# Editing an antibody Fv against a mycobacterial MFS transporter

Target, an MFS transporter from Mycobacterium sp. (possibly a single domain): VRYQVPAESLHDFMEAMTAVRQSRLRTGGHSWRLYHSAGQPDTFLERFTVGSWTEFERQRTERWLEYDTYGIKKAISFTVDRDRMYEYFLALRIRR

Starting Fv: VH: QVQLVESGAEVKKPGSSVKVSCKASGGIFRNYAFSWVRQAPGQGPEWMGGILPFFRATKYAPKFQGRVTITADDFAGTVYMELSSLRSEDTAMYYCAKGLDPEFYDDLDVWGKGTTVTVSS VL: QSVLTQPPSVSAAPGQKVTISCSGSSSNIGKNFVSWYQQLPGTAPKLLIYDDNKRASGIPDRFSGSKSGTSATLGITGLQTGDEADYYCGTLGGSGIVTLVFGGGTKLTVL

Here is the predicted structure of the unmutated complex.
């Protein structure tokens, strides 16, 4: 998930991302990390892994709580363009 | 710019069903949250449900649970709403709308013009 | 019965200020962000305010939003005859359910 965060909101965004991390891990995600773009100073990337497409769907259908909605909406309230996007990557196994 | 166009007005008999389409253009269809909102004459808007195509997730308002089905066709860039067991109280303007954020059903920033469904015997 | 309560009507003269209230509960407005919509006669609703107090794209700064506890307020200054419309608040409602609920609406008349 990519975020655009102005410098004046960075501290508040980083604090709010604690709740977002907890939500991702509780709903079936793992290996959560937040990255700051080296080339675009206002761009941040949230990365986490889910076990399958079915587990990702369960995040919304079975595991989602009102607390998760508020936590994520709080974090995005510190962003400027609401051009927040999800991108998916399938893990590849590279052989020797 | 994203634009939303609903299918044409319909007149239906009680007990039948209606399926309304909403063609989305001018954006990346899978990055949008879509909602269906109806508005009876002289009344406020009422959220019926929505779909997050990227997450393959749907939600319905409790009032419509069991009677409404929302689907999406990524190839056609089209969202559908089917309402079954129609009653005269279902006579309303039906809107499709798009949310600001791909993960939530609220903050509806782009609306179609709406389409009328009339239920009469 | 509307989950969010709005006064049925408000009125003021051109150039004046008006406020429109939206009362909810701890399970909706108290926990979630509020949005506001304008519906001109014969048209679809238009998003004015989201995240309690942010203006949507193209909305003039004479429209403002605020929230305190379980109540939200839309403020409109410098009233124009073109502001005559129905105004609706909206928020996500219900514990554990991510469903959108609207207020019953407020008709603004500019005298």
């Amino acid at each position: 998930v990519r975020y655009q965060v102005p410098a004046e909101s960075l501290h508040d965004f980083m604090e709010a991302m604690t709740a977002v991390r907890q939500s991702r891990l509780r709903t079936g995600g793992h290996s959560w990390r937040l990255y700051h773009s080296a080339g675009q100073p206002d761009t941040f990337l949230e990365r986490f892994t889910v076990g399958s497409w079915t587990e990702f769907e369960r995040q919304r259908t079975e595991r989602w709580l009102e607390y998760d909605t508020y936590g994520i909406k709080k974090a995005i309230s510190f962003t400027v363009d609401r051009d927040r996007m999800y991108e998916y990557f399938l893990a590849l196994r590279i052989r020797r | 710019q994203v634009q939303l166009v609903e299918s044409g007005a319909e007149v239906k008999k009680p007990g039948s069903s209606v399926k309304v389409s909403c063609k989305a253009s001018g954006g990346i269809f899978r990055n949008y949250a879509f909602s269906w909102v109806r508005q009876a004459p002289g009344q406020g808007p009422e959220w019926m449900g929505g779909i997050l195509p990227f997450f393959r997730a749907t939600k319905y308002a409790p009032k419509f649970q069991g009677r409404v089905t929302i689907t999406a066709d990524d190839f056609a860039g089209t969202v559908y709403m089917e309402l079954s067991s129609l009653r005269s109280e279902d006579t309303a303007m039906y809107y499709c709308a798009k949310g600001l954020d791909p993960e939530f059903y609220d903050d509806l920033d782009v609306w179609g013009k709406g389409t009328t469904v009339t239920v009469s015997s | 019965q509307s989950v969010l309560t709005q006064p049925p009507s408000v009125s003021a003269a051109p150039g004046q200020k008006v406020t429109i209230s939206c009362s909810g509960s701890s399970s909706n407005i108290g926990k979630n962000f509020v949005s506001w919509y304008q519906q001109l006669p014969g048209t679809a609703p238009k998003l004015l305010i989201y995240d309690d107090n942010k203006r949507a794209s193209g909305i003039p700064d004479r429209f403002s939003g605020s929230k305190s506890g379980t109540s939200a307020t839309l403020g409109i200054t410098g009233l124009q005859t073109g502001d005559e419309a129905d105004y609706y608040c909206g928020t996500l409602g219900g514990s554990g359910i991510v469903t959108l609920v609207f207020g019953g609406g407020t008709k603004l008349t500019v005298l």

Binder residues carry H: (heavy) or L: (light), target residues have no prefix, and numbering is sequential along each chain. The site combines helical residues, including F56, R60, E66 and K73, with a loop bearing R84, Y86 and Y88. All structures and changes in binding described here come from computation, not measurement.

## Round 1: H:D101->S + L:F33->Q + L:L92->Q

Neutral polar residues replace H:D101, which forms a salt bridge with R84, L:F33, which lies against K73, K74 and S77, and L:L92, which touches K73. The variant ranks far lower, so the start remains the running best. The model cannot place the variant reliably. Losing a charge pair and hydrophobic surface together may be responsible.

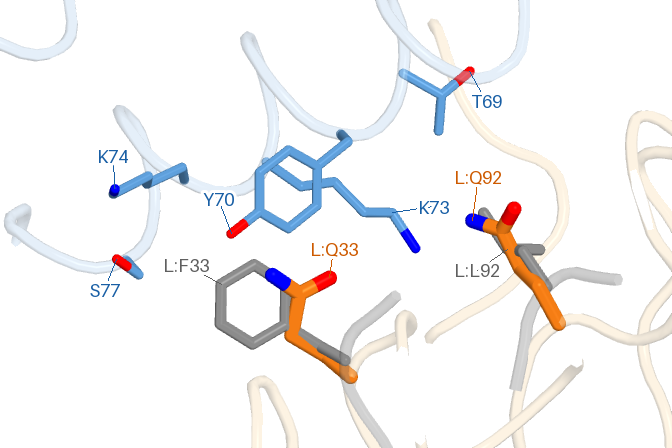
L:F33->Q + L:L92->Q near Y70, K73 and K74, with old side chains gray, new ones orange and target residues blue. Here and below, any dashes link polar atoms that lie close in one sampled model; the text follows the consensus of the predictions, so the two can differ.

## Round 2: H:F54->I

In CDR-H2, isoleucine replaces a ring resting against Y86 and Y88. The edit is predicted to stabilize the complex and is kept. H:I54 retains Y88 and trades Y86 for W53 and F56. A compact, branched side chain may fit this aromatic patch better, although H:D101 loses its bridge to R84.

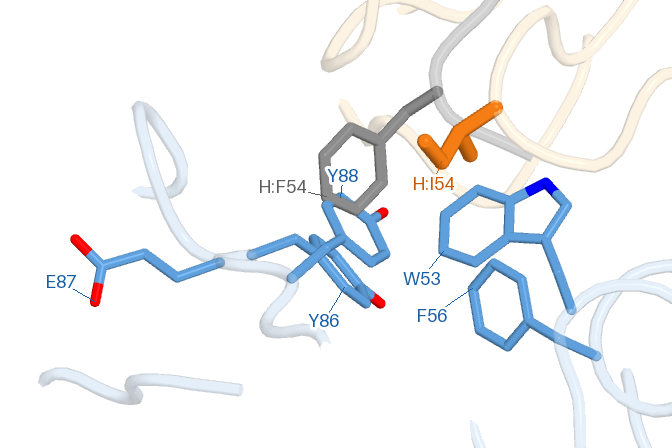
H:F54->I among W53, F56, Y86 and Y88.

## Round 3: L:K54->G + L:G96->Y

L:K54, which hydrogen-bonds to the S77 backbone near the like-charged R82, becomes glycine. L:G96, grazing E66, becomes tyrosine. By the model, this design is far less likely to bind, and it is dropped. L:G54 holds no lasting contact, and L:Y96 still only grazes E66. The lost hydrogen bond or a stiffer CDR-L3 could outweigh the salt bridges gained in CDR-H3.

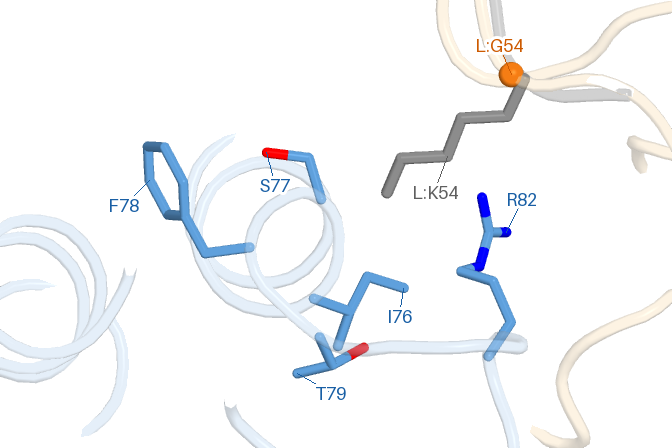
L:K54->G beside S77 and R82.

## Round 4: H:D101->E + L:L92->G

H:D101, now only brushing I76, R82 and M85, is lengthened, while L:L92 loses the side chain that meets K73. The pair ranks lower and is set aside. H:E101 bridges to R82, but L:G92 makes no stable contact, and the bridge from H:D107 to K73 disappears. Reduced support around K73 is a plausible cause, though the edits are not separated.

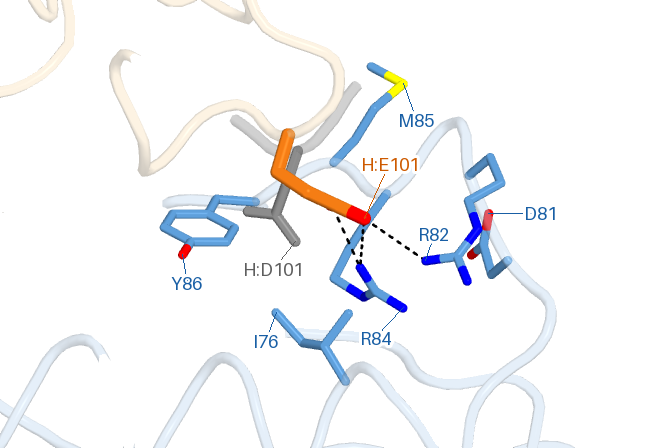
H:D101->E near I76, R82 and R84.

## Round 5: H:D101->E + H:P102->K

The loosely engaged H:D101 again becomes glutamate, and lysine replaces H:P102, which leans on Y86. This combination ranks higher and becomes the running best. H:E101 touches I76, bridges to R84 and hydrogen-bonds to Y86. H:K102 keeps the Y86 contact, pairs with D83 and hydrogen-bonds to the R84 backbone. Together they appear to complement the neighbouring, opposite charges of the target loop.

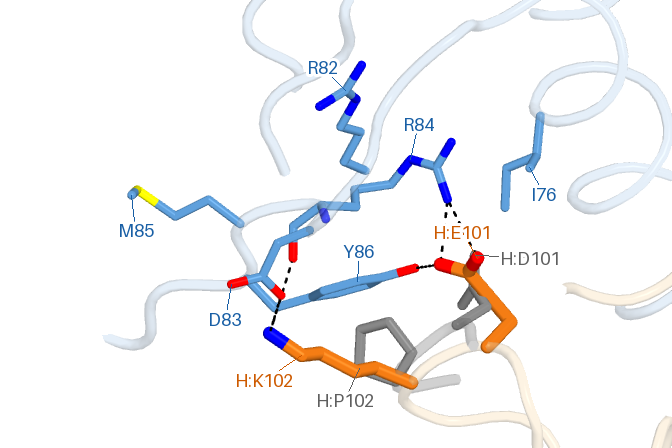
H:D101->E + H:P102->K with I76, D83, R84 and Y86.

## Round 6: L:F33->D

Aspartate replaces the CDR-L1 ring lying across Y70, K73 and K74. The edit is predicted to destabilize the complex greatly, so phenylalanine stays. L:D33 finds no lasting partner, and H:F55 loses W53, E57 and Y88. Despite their charge, these lysines seem better served here by a ring against their hydrocarbon stems than by a short acid.

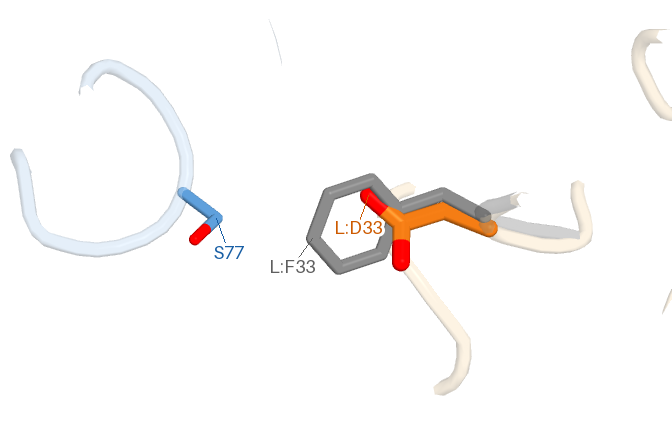
L:F33->D near S77, with the old binder superimposed on the new pose.

## Round 7: L:I97->Y

Tyrosine replaces L:I97, which only skims E66. The design ranks lower and is discarded. L:Y97 engages E66 no more closely, while L:G96 and L:T99 lose their backbone hydrogen bonds to it. The larger ring may disturb CDR-L3 while offering nothing in return.

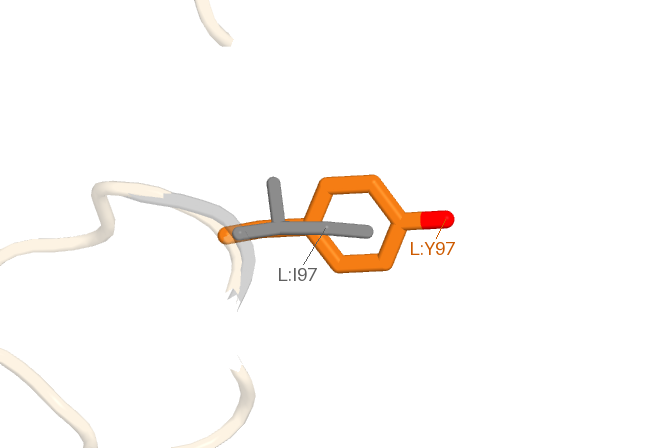
L:I97->Y, with no target residue near enough to draw.

## Round 8: H:I54->F + H:T58->A

H:I54, against W53 and Y88, reverts to phenylalanine, and H:T58, at the edge of T61, becomes alanine. Binding is much less likely, by the model, and neither edit is kept. H:F54 meets the same partners and H:A58 has none, but H:F55 loses W53 and E57, and H:E101 its bond to Y86. The ring may crowd its neighbour, consistent with round 2, although the alanine could contribute.

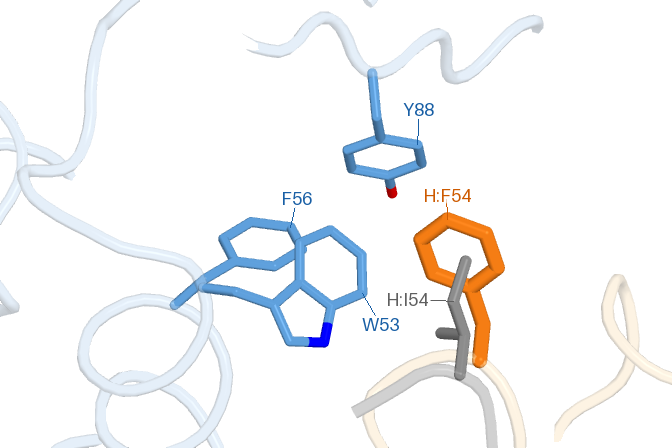
H:I54->F with W53, F56 and Y88.

## Round 9: L:S95->N

L:S95, whose backbone hydrogen-bonds to E66, becomes asparagine. The variant ranks about level, leaving the running best unchanged. L:N95 merely brushes E66, and L:G96 and L:V98 lose their contacts with it as L:N32 gains one. The light chain seems to tolerate some rearrangement around this glutamate.

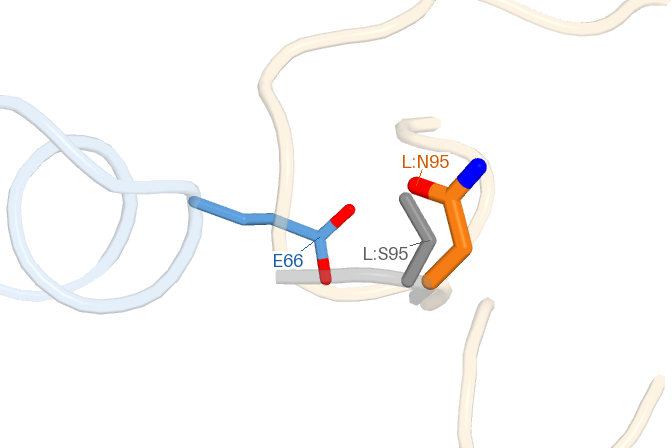
L:S95->N beside E66.

## Round 10: H:E101->D + L:L100->H

H:E101, which reaches I76, R84 and Y86, is shortened, and histidine replaces L:L100, which has no regular target partner. The pair is predicted to destabilize the complex and is not retained. H:D101 keeps only the R84 bridge, L:H100 remains unengaged, and H:F55 loses W53, E57 and Y88. The acid's shorter reach may matter, but so may an indirect effect of the histidine.

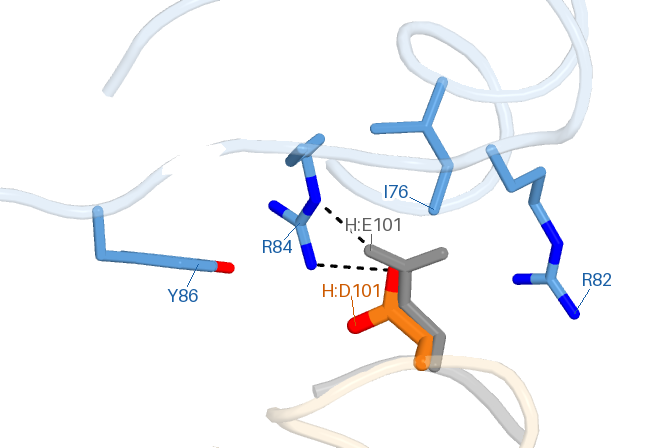
H:E101->D with I76, R82, R84 and Y86.

## Round 11: H:I54->T + H:F55->I + L:L92->I

Threonine replaces H:I54, which contacts W53 and Y88. Isoleucines replace H:F55, spanning W53, F56, E57, R60 and Y88, and L:L92, against E66 and T69. The result ranks lower, and the running best stands. H:T54 and L:I92 keep their predecessors' partners, whereas H:I55 misses E57 and Y88. Less hydrophobic coverage from CDR-H2 is a possible explanation.

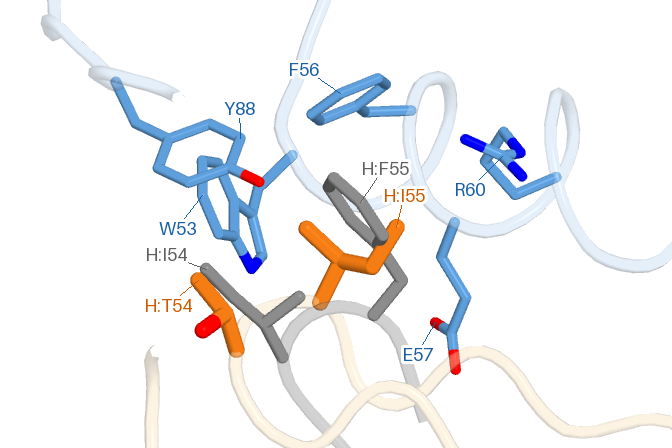
H:I54->T + H:F55->I among W53, F56, E57, R60 and Y88.

## Round 12: H:A33->G + L:S95->R

H:A33, without a persistent target contact, becomes glycine, and L:S95, bonded through its backbone to E66, becomes arginine. By the model, this design is more likely to bind, and both edits carry forward. H:G33 stays unengaged and L:R95 only grazes E66. H:F104 gains W64, but some interactions with R60 and Y86 vanish. The contacts do not explain the improvement.

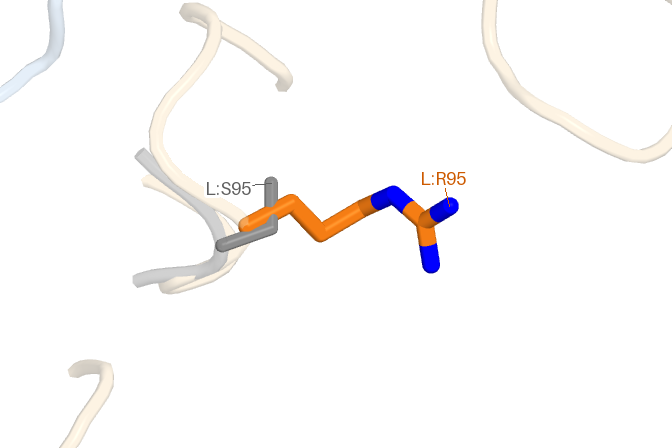
L:S95->R, with no target residue within drawing range.

## Round 13: L:D51->S + L:L92->P + L:R95->K

Serine replaces L:D51, which skims K73 and S77; proline replaces L:L92, against E66 and T69; and lysine replaces L:R95, on the fringe of E66. The trio ranks higher and is adopted. L:S51 has no stable partner, L:P92 rests on E66, and the L:K95 backbone hydrogen-bonds to E66. The heavy chain also adjusts, with H:N31 reaching Y88 and H:L52 reaching R60. Proline may preorganize CDR-L3, but no edit can be credited alone.

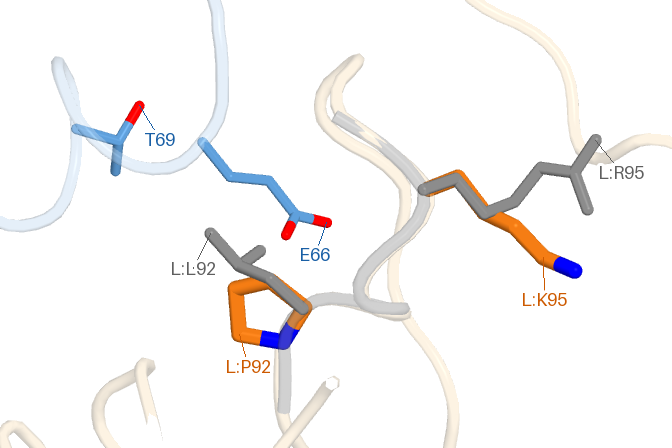
L:L92->P + L:R95->K beside E66 and T69.

## Round 14: H:I54->V + H:E103->K

H:I54, now against F56 and Y88, shrinks to valine. Lysine replaces H:E103, which holds R60 by a salt bridge and a backbone hydrogen bond, lies on Y86 and hydrogen-bonds to Y88. The variant ranks much lower and is rejected. No dependable placement emerges. Repulsion between the lysine and R60 is a reasonable guess, though the valine's share is unknown.

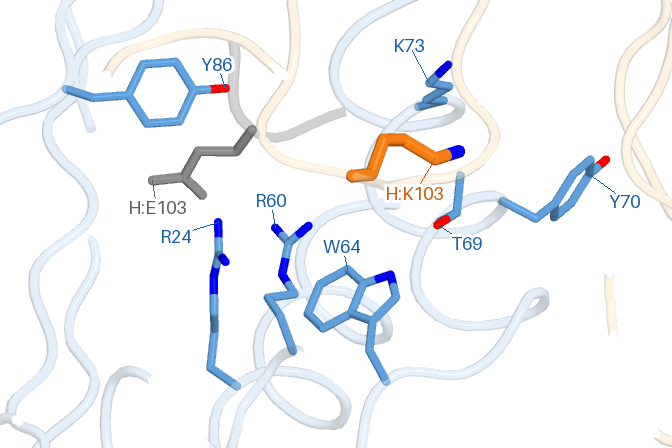
H:E103->K near R24, R60 and Y86, with the variant superimposed on the earlier design's pose.

## Round 15: H:E101->D

H:E101, still engaging I76, R84 and Y86, is shortened with no accompanying edit. The change is predicted to destabilize the complex strongly, so glutamate remains. H:D101 bridges to R84 but loses I76 and Y86, as in round 10, and new salt bridges from H:E103 do not compensate. Glutamate's extra methylene probably supplies reach that charge alone cannot.

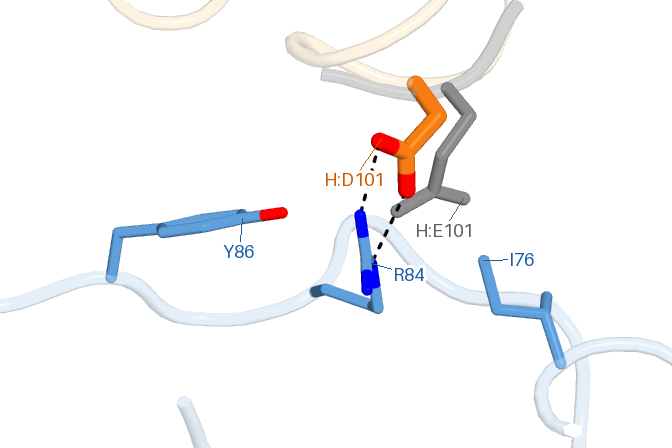
H:E101->D with I76, R84 and Y86.

## The resulting design

The overall best ranks far higher than the start, and its interface is predicted with confidence. It carries H:A33->G + H:F54->I + H:D101->E + H:P102->K + L:D51->S + L:L92->P + L:S95->K.

Final Fv: VH: QVQLVESGAEVKKPGSSVKVSCKASGGIFRNYGFSWVRQAPGQGPEWMGGILPIFRATKYAPKFQGRVTITADDFAGTVYMELSSLRSEDTAMYYCAKGLEKEFYDDLDVWGKGTTVTVSS VL: QSVLTQPPSVSAAPGQKVTISCSGSSSNIGKNFVSWYQQLPGTAPKLLIYSDNKRASGIPDRFSGSKSGTSATLGITGLQTGDEADYYCGTPGGKGIVTLVFGGGTKLTVL

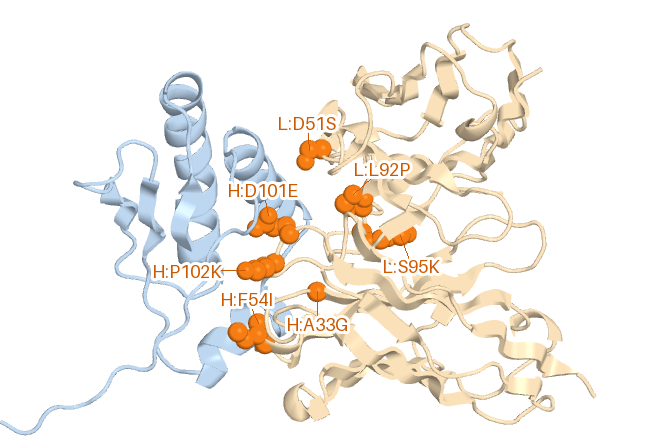
The final complex, with the target pale blue, the binder pale orange and side chains that differ from the start as orange spheres.

## What this target wants from a binder

The predictions favor a CDR-H3 matched to the site in charge and reach: glutamate at H:101 for R84 and Y86, lysine at H:102 for D83, and an acid at H:103 for R60. Beside them, the unedited H:F104, H:D106 and H:D107 engage K73 and its surroundings.

They also favor shaped hydrophobic surfaces: isoleucine at H:54 against F56 and Y88, a ring at H:55 over F56, E57 and R60, and another at L:33 across Y70, K73 and K74. In the modelled complex, E66 is held largely by the CDR-L3 backbone, with proline accommodated at L:92.

Single edits argue against aspartate at H:101 or L:33, phenylalanine at H:54 and tyrosine at L:97. Combined edits suggest, less firmly, avoiding a positive charge at H:103, a smaller side chain at H:55, and glycine at L:54 or L:92.